Substitutions in a nanobody against a Methanosarcina PAS domain-containing protein

The target is a PAS domain-containing protein from Methanosarcina.

Target sequence, possibly a single domain of the protein: MRKVKEKRVKVRIIEAAGSNFCVAACDGQKVHDIIVDLFRKNRKVELSFAENDELTPAFLNSAVGQLYGTFPAELIEKNLSFADLDPEDEAVLKRVMERAKGYFEHAYSCRKALRDVIGGEDA

Starting nanobody (VHH), numbered sequentially along the chain: QLQLVESGGGLVQAGGSLRLSCTASGSTFVMGWFRQGPGKEREFVASIRWYDGDAYYVDSVKGRFTISRDNAKNTLYLQMNSLKSEDTAVYYCAADSFGGGEIQGHWGKGTRVTVSS

This is the structural model for those sequences.
């Protein structure tokens, strides 16, 4: 299969998160910080999930969802791609991204985002 | 844990101005102001998206209040001009932060604004 001639920096989450587990929010923060640094250097990123055990929403929110609070959604979706992700994890990632995008989409959404987190005590 | 410290409240005559400040102890994505007047529910006033300054206001304060931020000081402001008696309230700073894999919400303790006629 011919590869697209792209200059994406490949970031393997198992290496970026450290030694072992892509399940904790703090490990996701490490991945997030790498992506942010590359974006500020005008580099495109491919995030590889190869050799990873399990992913949690907490990790994915930290690594990817968090980006939507710092960069426009168009920039993220154009410059960040994903590889080596099974269909179940891909579905979780898509949900994380869609929720985060909705929170930060425009000024009205930002108002709603504040109200939602402040009122998050509704059981 | 994110902490929010408001200041700048006080007594001011109608038509006057005040500037409220709120200093955050860490990074935020969206910050804003809510207020609670005597015998009323807490209501939204204004919000600002931190990374680009995009702002939204409730209709009753548009043109009179300006929300802004100083990234270097990690501080949110509310410039309140042409104050009216109905602006009398405790003003609360609100923000989100990221923790535990989720966005979490935070309130400040509030600063009191009294507008006299």
């Amino acid at each position: 299969m011919r590869k697209v001639k792209e200059k994406r920096v490949k970031v393997r989450i198992i290496e970026a998160a450290g030694s072992n587990f892509c399940v904790a929010a703090c490990d996701g923060q490490k991945v997030h910080d790498i992506i942010v640094d590359l974006f500020r250097k005008n580099r495109k990123v491919e995030l590889s999930f190869a050799e990873n055990d399990e992913l949690t929403p907490a990790f994915l929110n930290s690594a990817v969802g968090q980006l939507y609070g710092t960069f426009p959604a168009e920039l993220i979706e154009k410059n960040l791609s994903f590889a080596d992700l099974d269909p179940e994890d891909e579905a979780v990632l898509k949900r994380v991204m869609e929720r985060a995008k909705g929170y930060f989409e425009h000024a009205y959404s930002c108002r709603k985002a504040l109200r939602d987190v402040i009122g998050g005590e509704d059981a | 844990q994110l902490q929010l410290v408001e200041s700048g409240g006080g007594l001011v005559q109608a038509g006057g101005s005040l500037r409220l400040s709120c200093t955050a102890s860490g990074s935020t994505f969206v910050m804003g102001w809510f207020r609670q007047g005597p015998g009323k529910e807490r209501e939204f006033v204004a919000s600002i998206r931190w990374y680009d300054g995009d702002a939204y206001y409730v209709d009753s304060v548009k043109g009179r209040f300006t929300i802004s931020r100083d990234n270097a000081k990690n501080t949110l402001y509310l410039q309140m001009n042409s104050l009216k008696s109905e602006d009398t309230a405790v003003y609360y700073c609100a923000a989100d932060s990221f923790g535990g894999g989720e966005i979490q919400g935070h309130w400040g303790k509030g600063t009191r604004v009294t507008v006299s006629s």

All structures and binding effects here are predictions from computer-modelled interfaces, and none has been measured.

1. Binder Val30, in CDR1, rests against target Phe104, Cys110 and Leu114, while Ala94, at the base of CDR3, grazes target Leu114 and Ile118. Good or bad for binding: Val30Leu with Ala94Arg? Bad, by a wide predicted margin. No reliable binding pose emerges. Both side chains grow, which may crowd the target helix around Leu114, though this round cannot separate their effects.

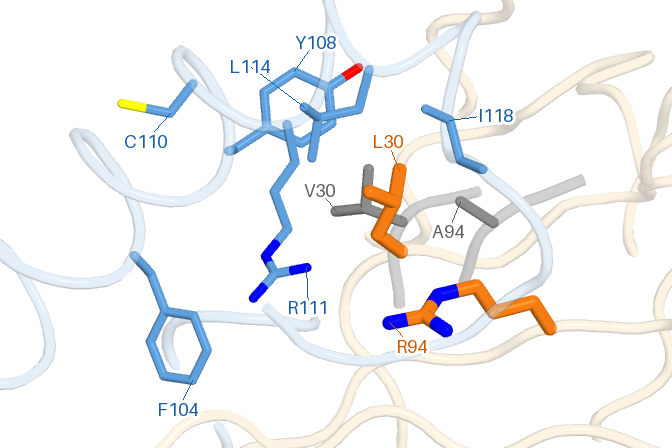
Val30Leu and Ala94Arg near target Phe104, Leu114 and Ile118, with old side chains in gray, new ones in orange and target residues in blue. Throughout, dashed lines are the polar contacts of just the one model drawn; only those that persist from model to model count as bonds in the text.

2. The parent is still the starting design, with Ala94 just brushing target Leu114 and Ile118. Would Ala94Arg alone likely compromise the binder's hold on the target? Yes, the predicted hold weakens, and the pose is uncertain. A long, charged side chain may fit poorly here as this parent sits. The loss is smaller than in round 1, suggesting that Val30Leu adds harm of its own there.

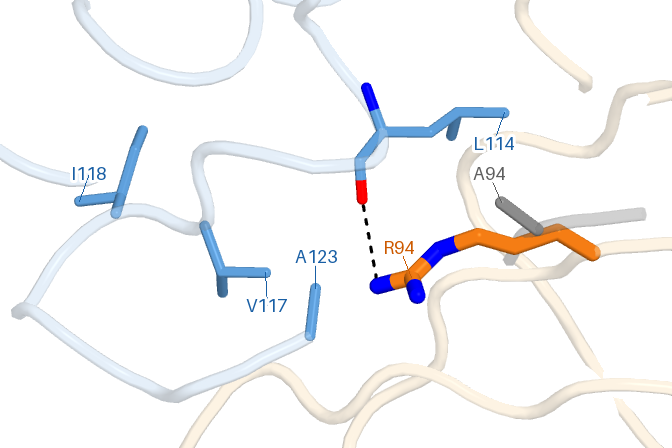
Ala94Arg beside target Leu114, Val117 and Ile118.

3. In CDR1, Phe29 lies against target Gln66, Gly69 and Phe104; in CDR3, Gly105 skims target Val117 and Ile118. Is Phe29Met with Gly105Asp an upgrade? No, it is predicted to be a large downgrade, and the binder cannot be placed with confidence. Losing the aromatic ring, bringing an acid close to nonpolar side chains, or both could be responsible.

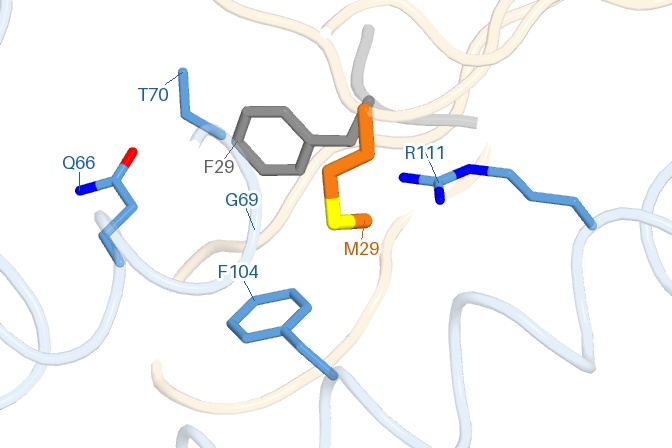
Phe29Met with target Gln66, Gly69, Thr70 and Phe104.

4. Binder Ile103, in CDR3, nestles against target Tyr103, Phe104 and Val117. What's the verdict on Ile103Pro? Unfavorable, with much weaker predicted binding and no dependable pose. Proline has a shorter reach and restricts the backbone, so in this parent's arrangement it may be unable to cover the same hydrophobic patch.

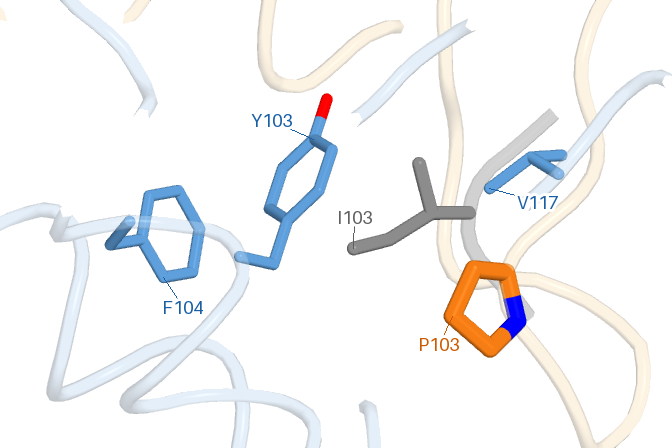
Binder Ile103Pro with target Tyr103, Phe104 and Val117.

5. The backbone of Gly101, in the middle of CDR3, forms a hydrogen bond with target Asn61. Good or bad for binding: Gly101Asp? Very bad, according to the prediction, which leaves the new contacts unresolved. Glycine allows backbone shapes that other residues resist, and aspartate may disturb the turn that presents this bond.

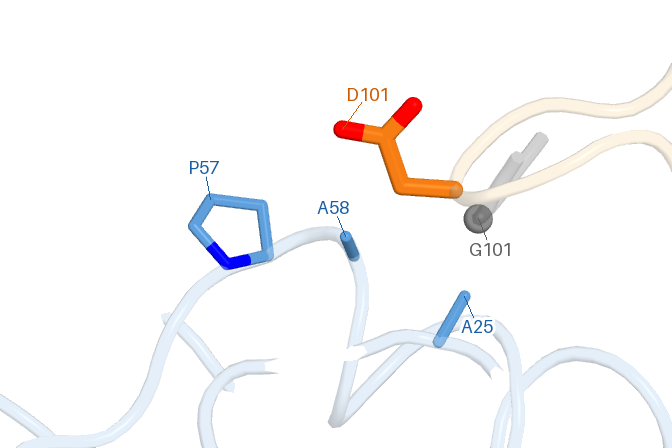
Gly101Asp laid onto the parent's pose, near target Ala25, Pro57 and Ala58.

6. Phe98, also in CDR3, presses on target Asn61, Ser62 and Gln66. Would Phe98Tyr likely compromise the hold? Yes, it is expected to do so severely, and no convincing pose is found. Tyrosine adds only a hydroxyl, but that group needs room and a hydrogen-bond partner when buried, and it may lack either here.

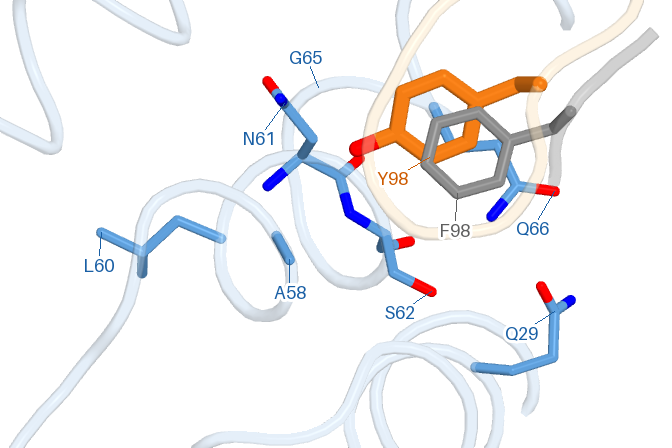
Phe98Tyr overlaid on the parent's pose, with target Asn61, Ser62, Gly65 and Gln66.

7. Met31 and Gly32, where CDR1 meets the framework, each make only glancing contact with target Leu114. Is Met31Trp with Gly32Leu an upgrade? No, the prediction is a steep downgrade, without a trustworthy pose. Position 31 usually faces into a nanobody's core, so tryptophan might strain the fold, while leucine at 32 might obstruct the target helix.

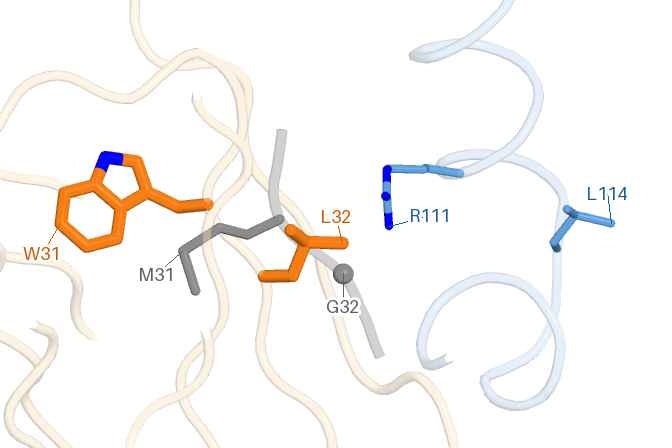
Met31Trp and Gly32Leu near target Arg111 and Leu114.

8. The ring of binder Phe29 meets target Gln66, Gly69 and Phe104. What's the verdict on Phe29Leu? Unfavorable: computed binding falls sharply, and the binder's position becomes uncertain. Leucine keeps the site hydrophobic, so the broad, flat ring itself seems to matter. That reading also fits the methionine variant in round 3.

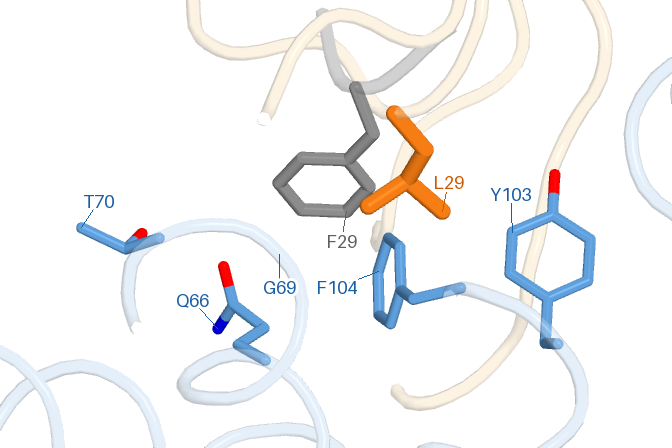
Phe29Leu among target Gln66, Gly69, Tyr103 and Phe104.

9. Binder Gly32 sits just within reach of target Leu114. Good or bad for binding: Gly32Arg? Bad, with a large predicted loss and no settled pose. Together with the leucine variant in round 7, this suggests that the absence of a side chain leaves space for the target helix to approach.

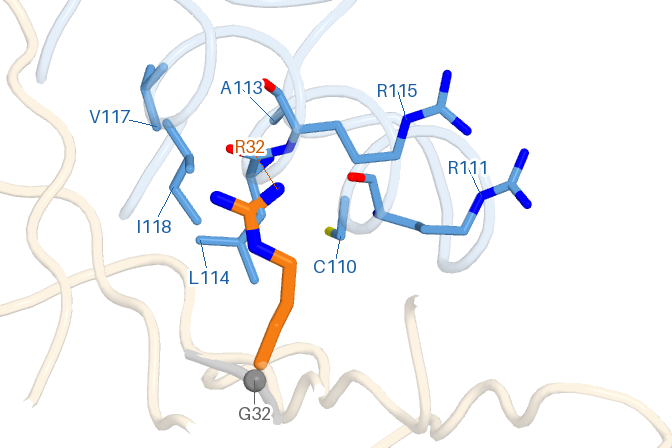
Gly32Arg placed on the parent's pose, with target Cys110, Arg111, Leu114 and Ile118.

10. Ser47, just before CDR2, lightly touches target Ala107, Arg111 and Leu114, and Ala95 in CDR3 grazes the same leucine. Would Ser47Trp with Ala95Trp likely compromise the hold? Yes, the modelled hold is far weaker, and the contacts cannot be assigned. Either bulky ring could wedge the proteins apart, but neither is tested alone.

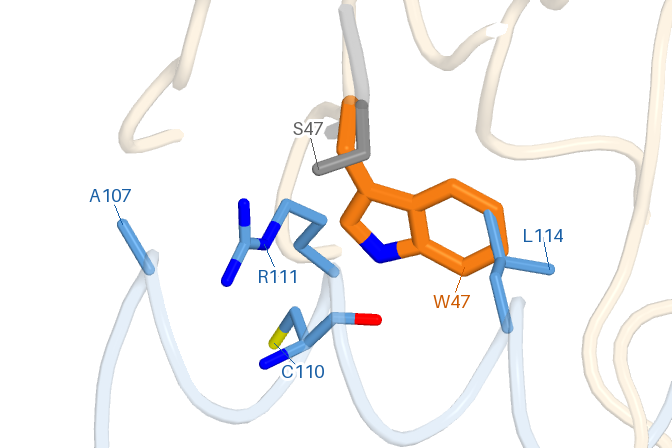
Ser47Trp laid onto the parent's pose, beside target Ala107, Cys110, Arg111 and Leu114.

11. Gln104, late in CDR3, has only a marginal contact with target Val117. Is Gln104Tyr an upgrade? No, a major downgrade is predicted, with no reliable pose. An aromatic ring can suit a nonpolar neighbor such as valine, and the faint original contact does not explain so large a loss.

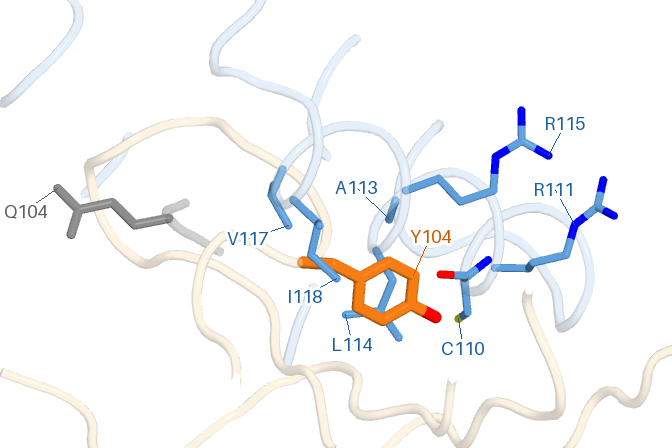
Gln104Tyr overlaid on the parent's pose, near target Ala113, Leu114, Val117 and Ile118.

12. Binder Phe98 leans on target Asn61, Ser62 and Gln66, while Gly105 brushes target Val117 and Ile118. What's the verdict on Phe98Asn with Gly105Phe? Unfavorable, with weaker predicted binding and an uncertain pose. Asparagine gives up the ring's packing surface, and phenylalanine at 105 may stiffen or crowd the loop. Their shares of the loss are unknown.

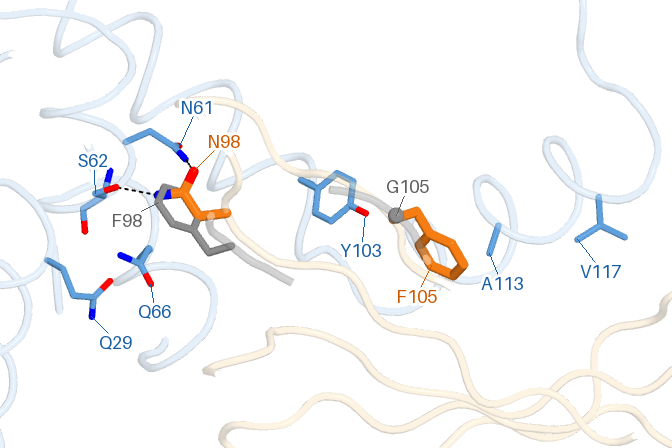
Phe98Asn and Gly105Phe with target Asn61, Ser62, Gln66, Tyr103 and Val117.

13. Thr28, in CDR1, has no consistent contact with the target. Good or bad for binding: Thr28Ala? Bad, and strongly so in the prediction, which yields no dependable pose. The parent's contacts offer no explanation, although threonine might help shape the loop that positions neighboring Phe29.

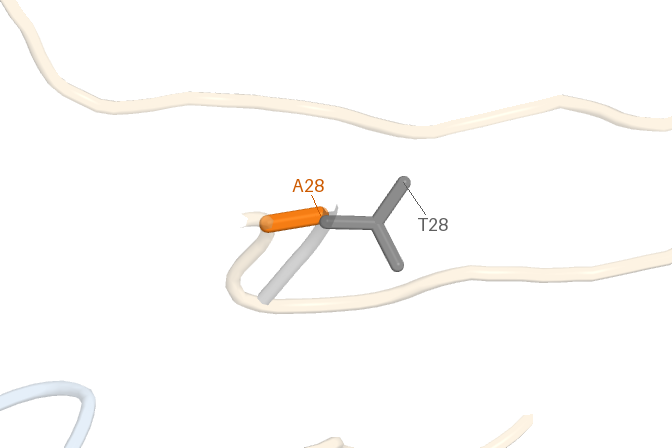
Thr28Ala, with no target residue close enough to be drawn.

14. Binder Met31 only just reaches target Leu114. Would Met31Asp likely compromise the hold? Yes, a far weaker hold is predicted, and the binder has no clear placement. If methionine mainly supports the nanobody's core, both a buried charge here and the oversized tryptophan of round 7 would be disruptive.

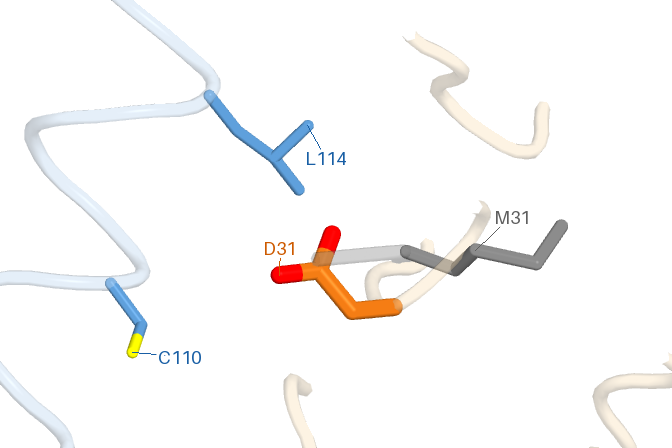
Met31Asp placed on the parent's pose, near target Cys110 and Leu114.

15. In CDR2, Tyr51 lies across target Gly69, Thr70, Phe71 and Pro72, and Asp54 hydrogen-bonds to the backbone of target Ala107. Is Tyr51Ala with Asp54Glu an upgrade? No, it is a large computed downgrade, with the pose unresolved. Alanine removes a wide packing surface, and the longer glutamate may misalign the hydrogen bond. Either could account for the result.

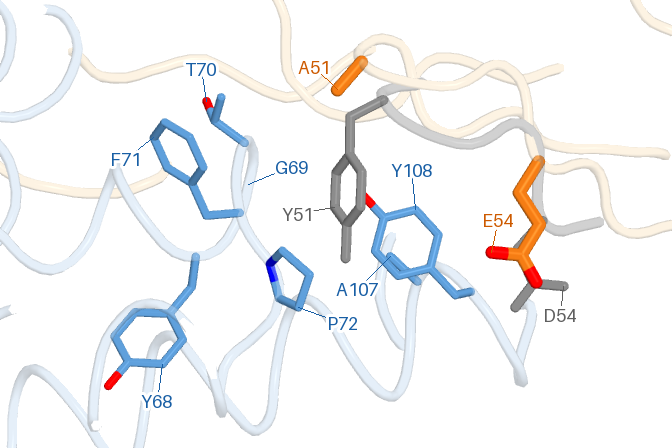
Tyr51Ala and Asp54Glu with target Gly69, Thr70, Phe71, Pro72 and Ala107.

16. Asp96, early in CDR3, makes light contact with target Phe104, Leu114 and Val117. What's the verdict on Asp96Leu? Favorable: predicted binding improves greatly, and this variant becomes the parent. Leu96 settles against target Ala113, Leu114, Val117 and Ile118. Burying an acid against this nonpolar helix face is probably costly, whereas leucine matches it. The pose also shifts. Binder Ser27 now touches and hydrogen-bonds to target His32, and the backbone of Thr28 bonds to target Thr70. In exchange, Phe29 leaves target Gln66, Tyr51 stops packing against target Gly69, and Arg49 loses its bond to the backbone of target Phe104.

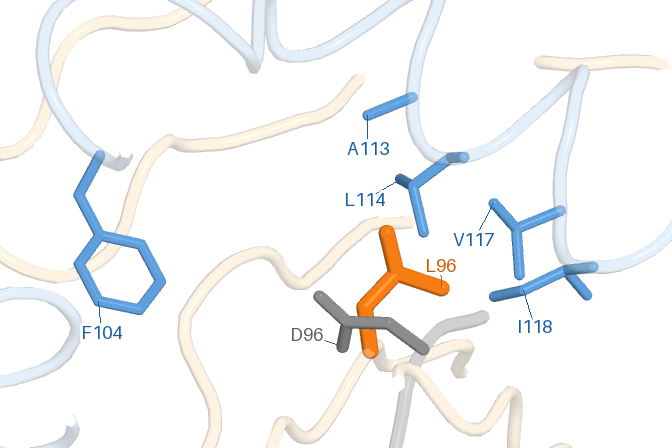
Asp96Leu with target Phe104, Ala113, Leu114, Val117 and Ile118.

17. In the parent carrying Leu96, Ala94 grazes target Leu114 and Ile118, and Ile103 rests on target Tyr108 and Val117. Good or bad for binding: Ala94Arg with Ile103Pro? Good: predicted binding improves, and both substitutions are carried forward. Arg94 lies against target Ile118, perhaps through the nonpolar part of its side chain, and Pro103 keeps the Tyr108 contact but gives up Val117. Binder Phe44 parts from target Arg111, and Tyr51 from target Phe104. Each substitution is harmful alone in the starting design, so the pose adopted with Leu96 may be what accommodates them. They could also depend on each other, and neither can be credited separately.

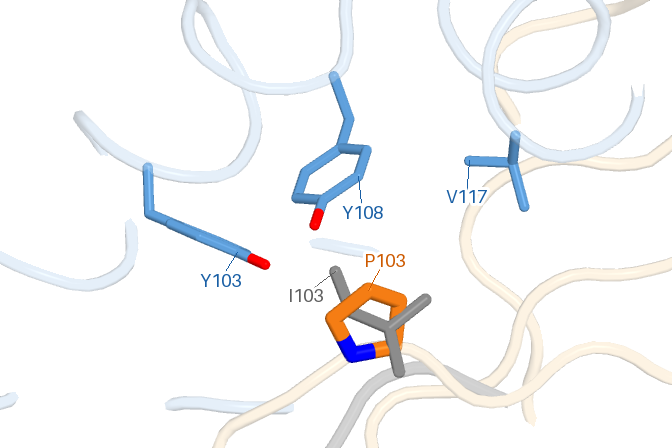
Binder Ile103Pro with target Tyr103, Tyr108 and Val117.

18. Trp50, in CDR2 of the new parent, sits against target Thr70. Would Trp50Gly likely compromise the hold? Yes, the predicted hold weakens greatly, and no credible pose remains. Glycine removes the whole ring system and adds flexibility, which may both cost the Thr70 contact and loosen the loop.

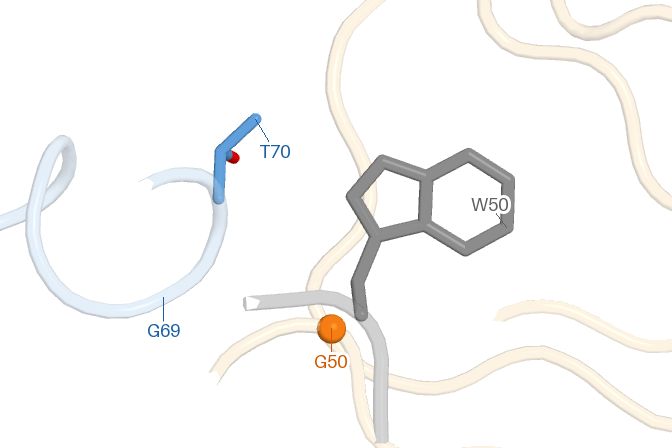
Trp50Gly laid onto the parent's pose, beside target Gly69 and Thr70.

19. The parent retains Trp50 and its contact with target Thr70. Is Trp50Leu an upgrade? No, it is a large predicted downgrade. Leu50 finds no lasting target contact, and the binder moves. Ser27 stops packing against target His32, Thr28 loses its backbone bond to target Thr70, and Phe29 leaves target Gly69. Instead, Ser27 hydrogen-bonds to target Gln29, Phe29 meets target Tyr103, and Ser47 meets target Ile118. With glycine and leucine both faring poorly, tryptophan's size and shape appear to steady the pose.

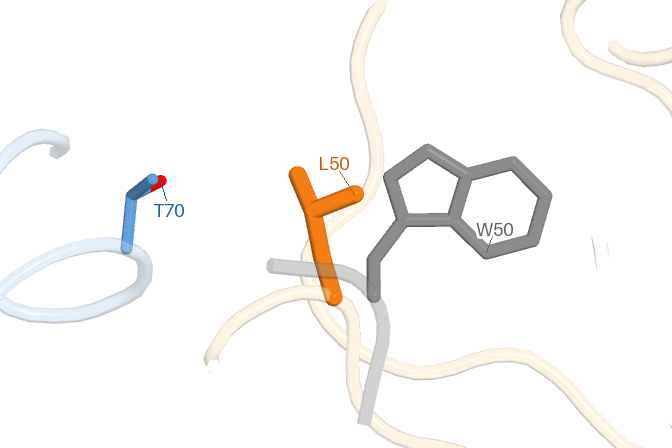
Trp50Leu near target Thr70, with the parent binder laid onto the variant's pose.

The best design overall comes from round 17 and carries Ala94Arg, Asp96Leu and Ile103Pro. It is predicted to bind far better than the starting design, although confidence in its modelled interface is only moderate.

Final nanobody sequence: QLQLVESGGGLVQAGGSLRLSCTASGSTFVMGWFRQGPGKEREFVASIRWYDGDAYYVDSVKGRFTISRDNAKNTLYLQMNSLKSEDTAVYYCRALSFGGGEPQGHWGKGTRVTVSS

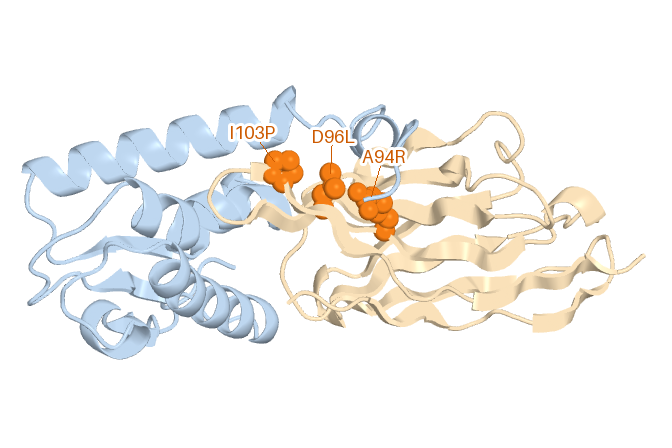
The whole final complex, with the target in pale blue, the binder in pale orange and the side chains that differ from the start as orange spheres.

Above all, the predictions favor a binder that covers the target helix at Leu114, Val117 and Ile118 with nonpolar surface. Leucine in place of aspartate at binder position 96 is the clearest gain, and Val30 and Phe34 share that helix face. Arg94 against target Ile118 and Pro103 against target Tyr108 show a benefit only as a pair with Leu96 present.

The predictions also favor aromatic side chains around that patch: Phe29 against target Gly69, Phe104 and Tyr108, Phe98 against target Gln66, Tyr103 and Phe104, and Trp50 and Tyr51 at target Thr70. Hydrogen bonds complete the modelled interface, including those from Ser27 to target His32, Tyr56 to target Arg115, framework Asn71 and Asn74 to target Arg40, and Ser47 and Arg49 to the target backbone at Cys110 and Glu105, respectively.

They disfavor shrinking Trp50. In the starting design they also disfavor removing the ring at 29, adding a hydroxyl at 98, placing an acid at 31 or 101, adding bulk at 32, and the substitutions Thr28Ala and Gln104Tyr. Those warnings are untested in the final design, and a substitution that fares poorly in one parent can fare differently in another.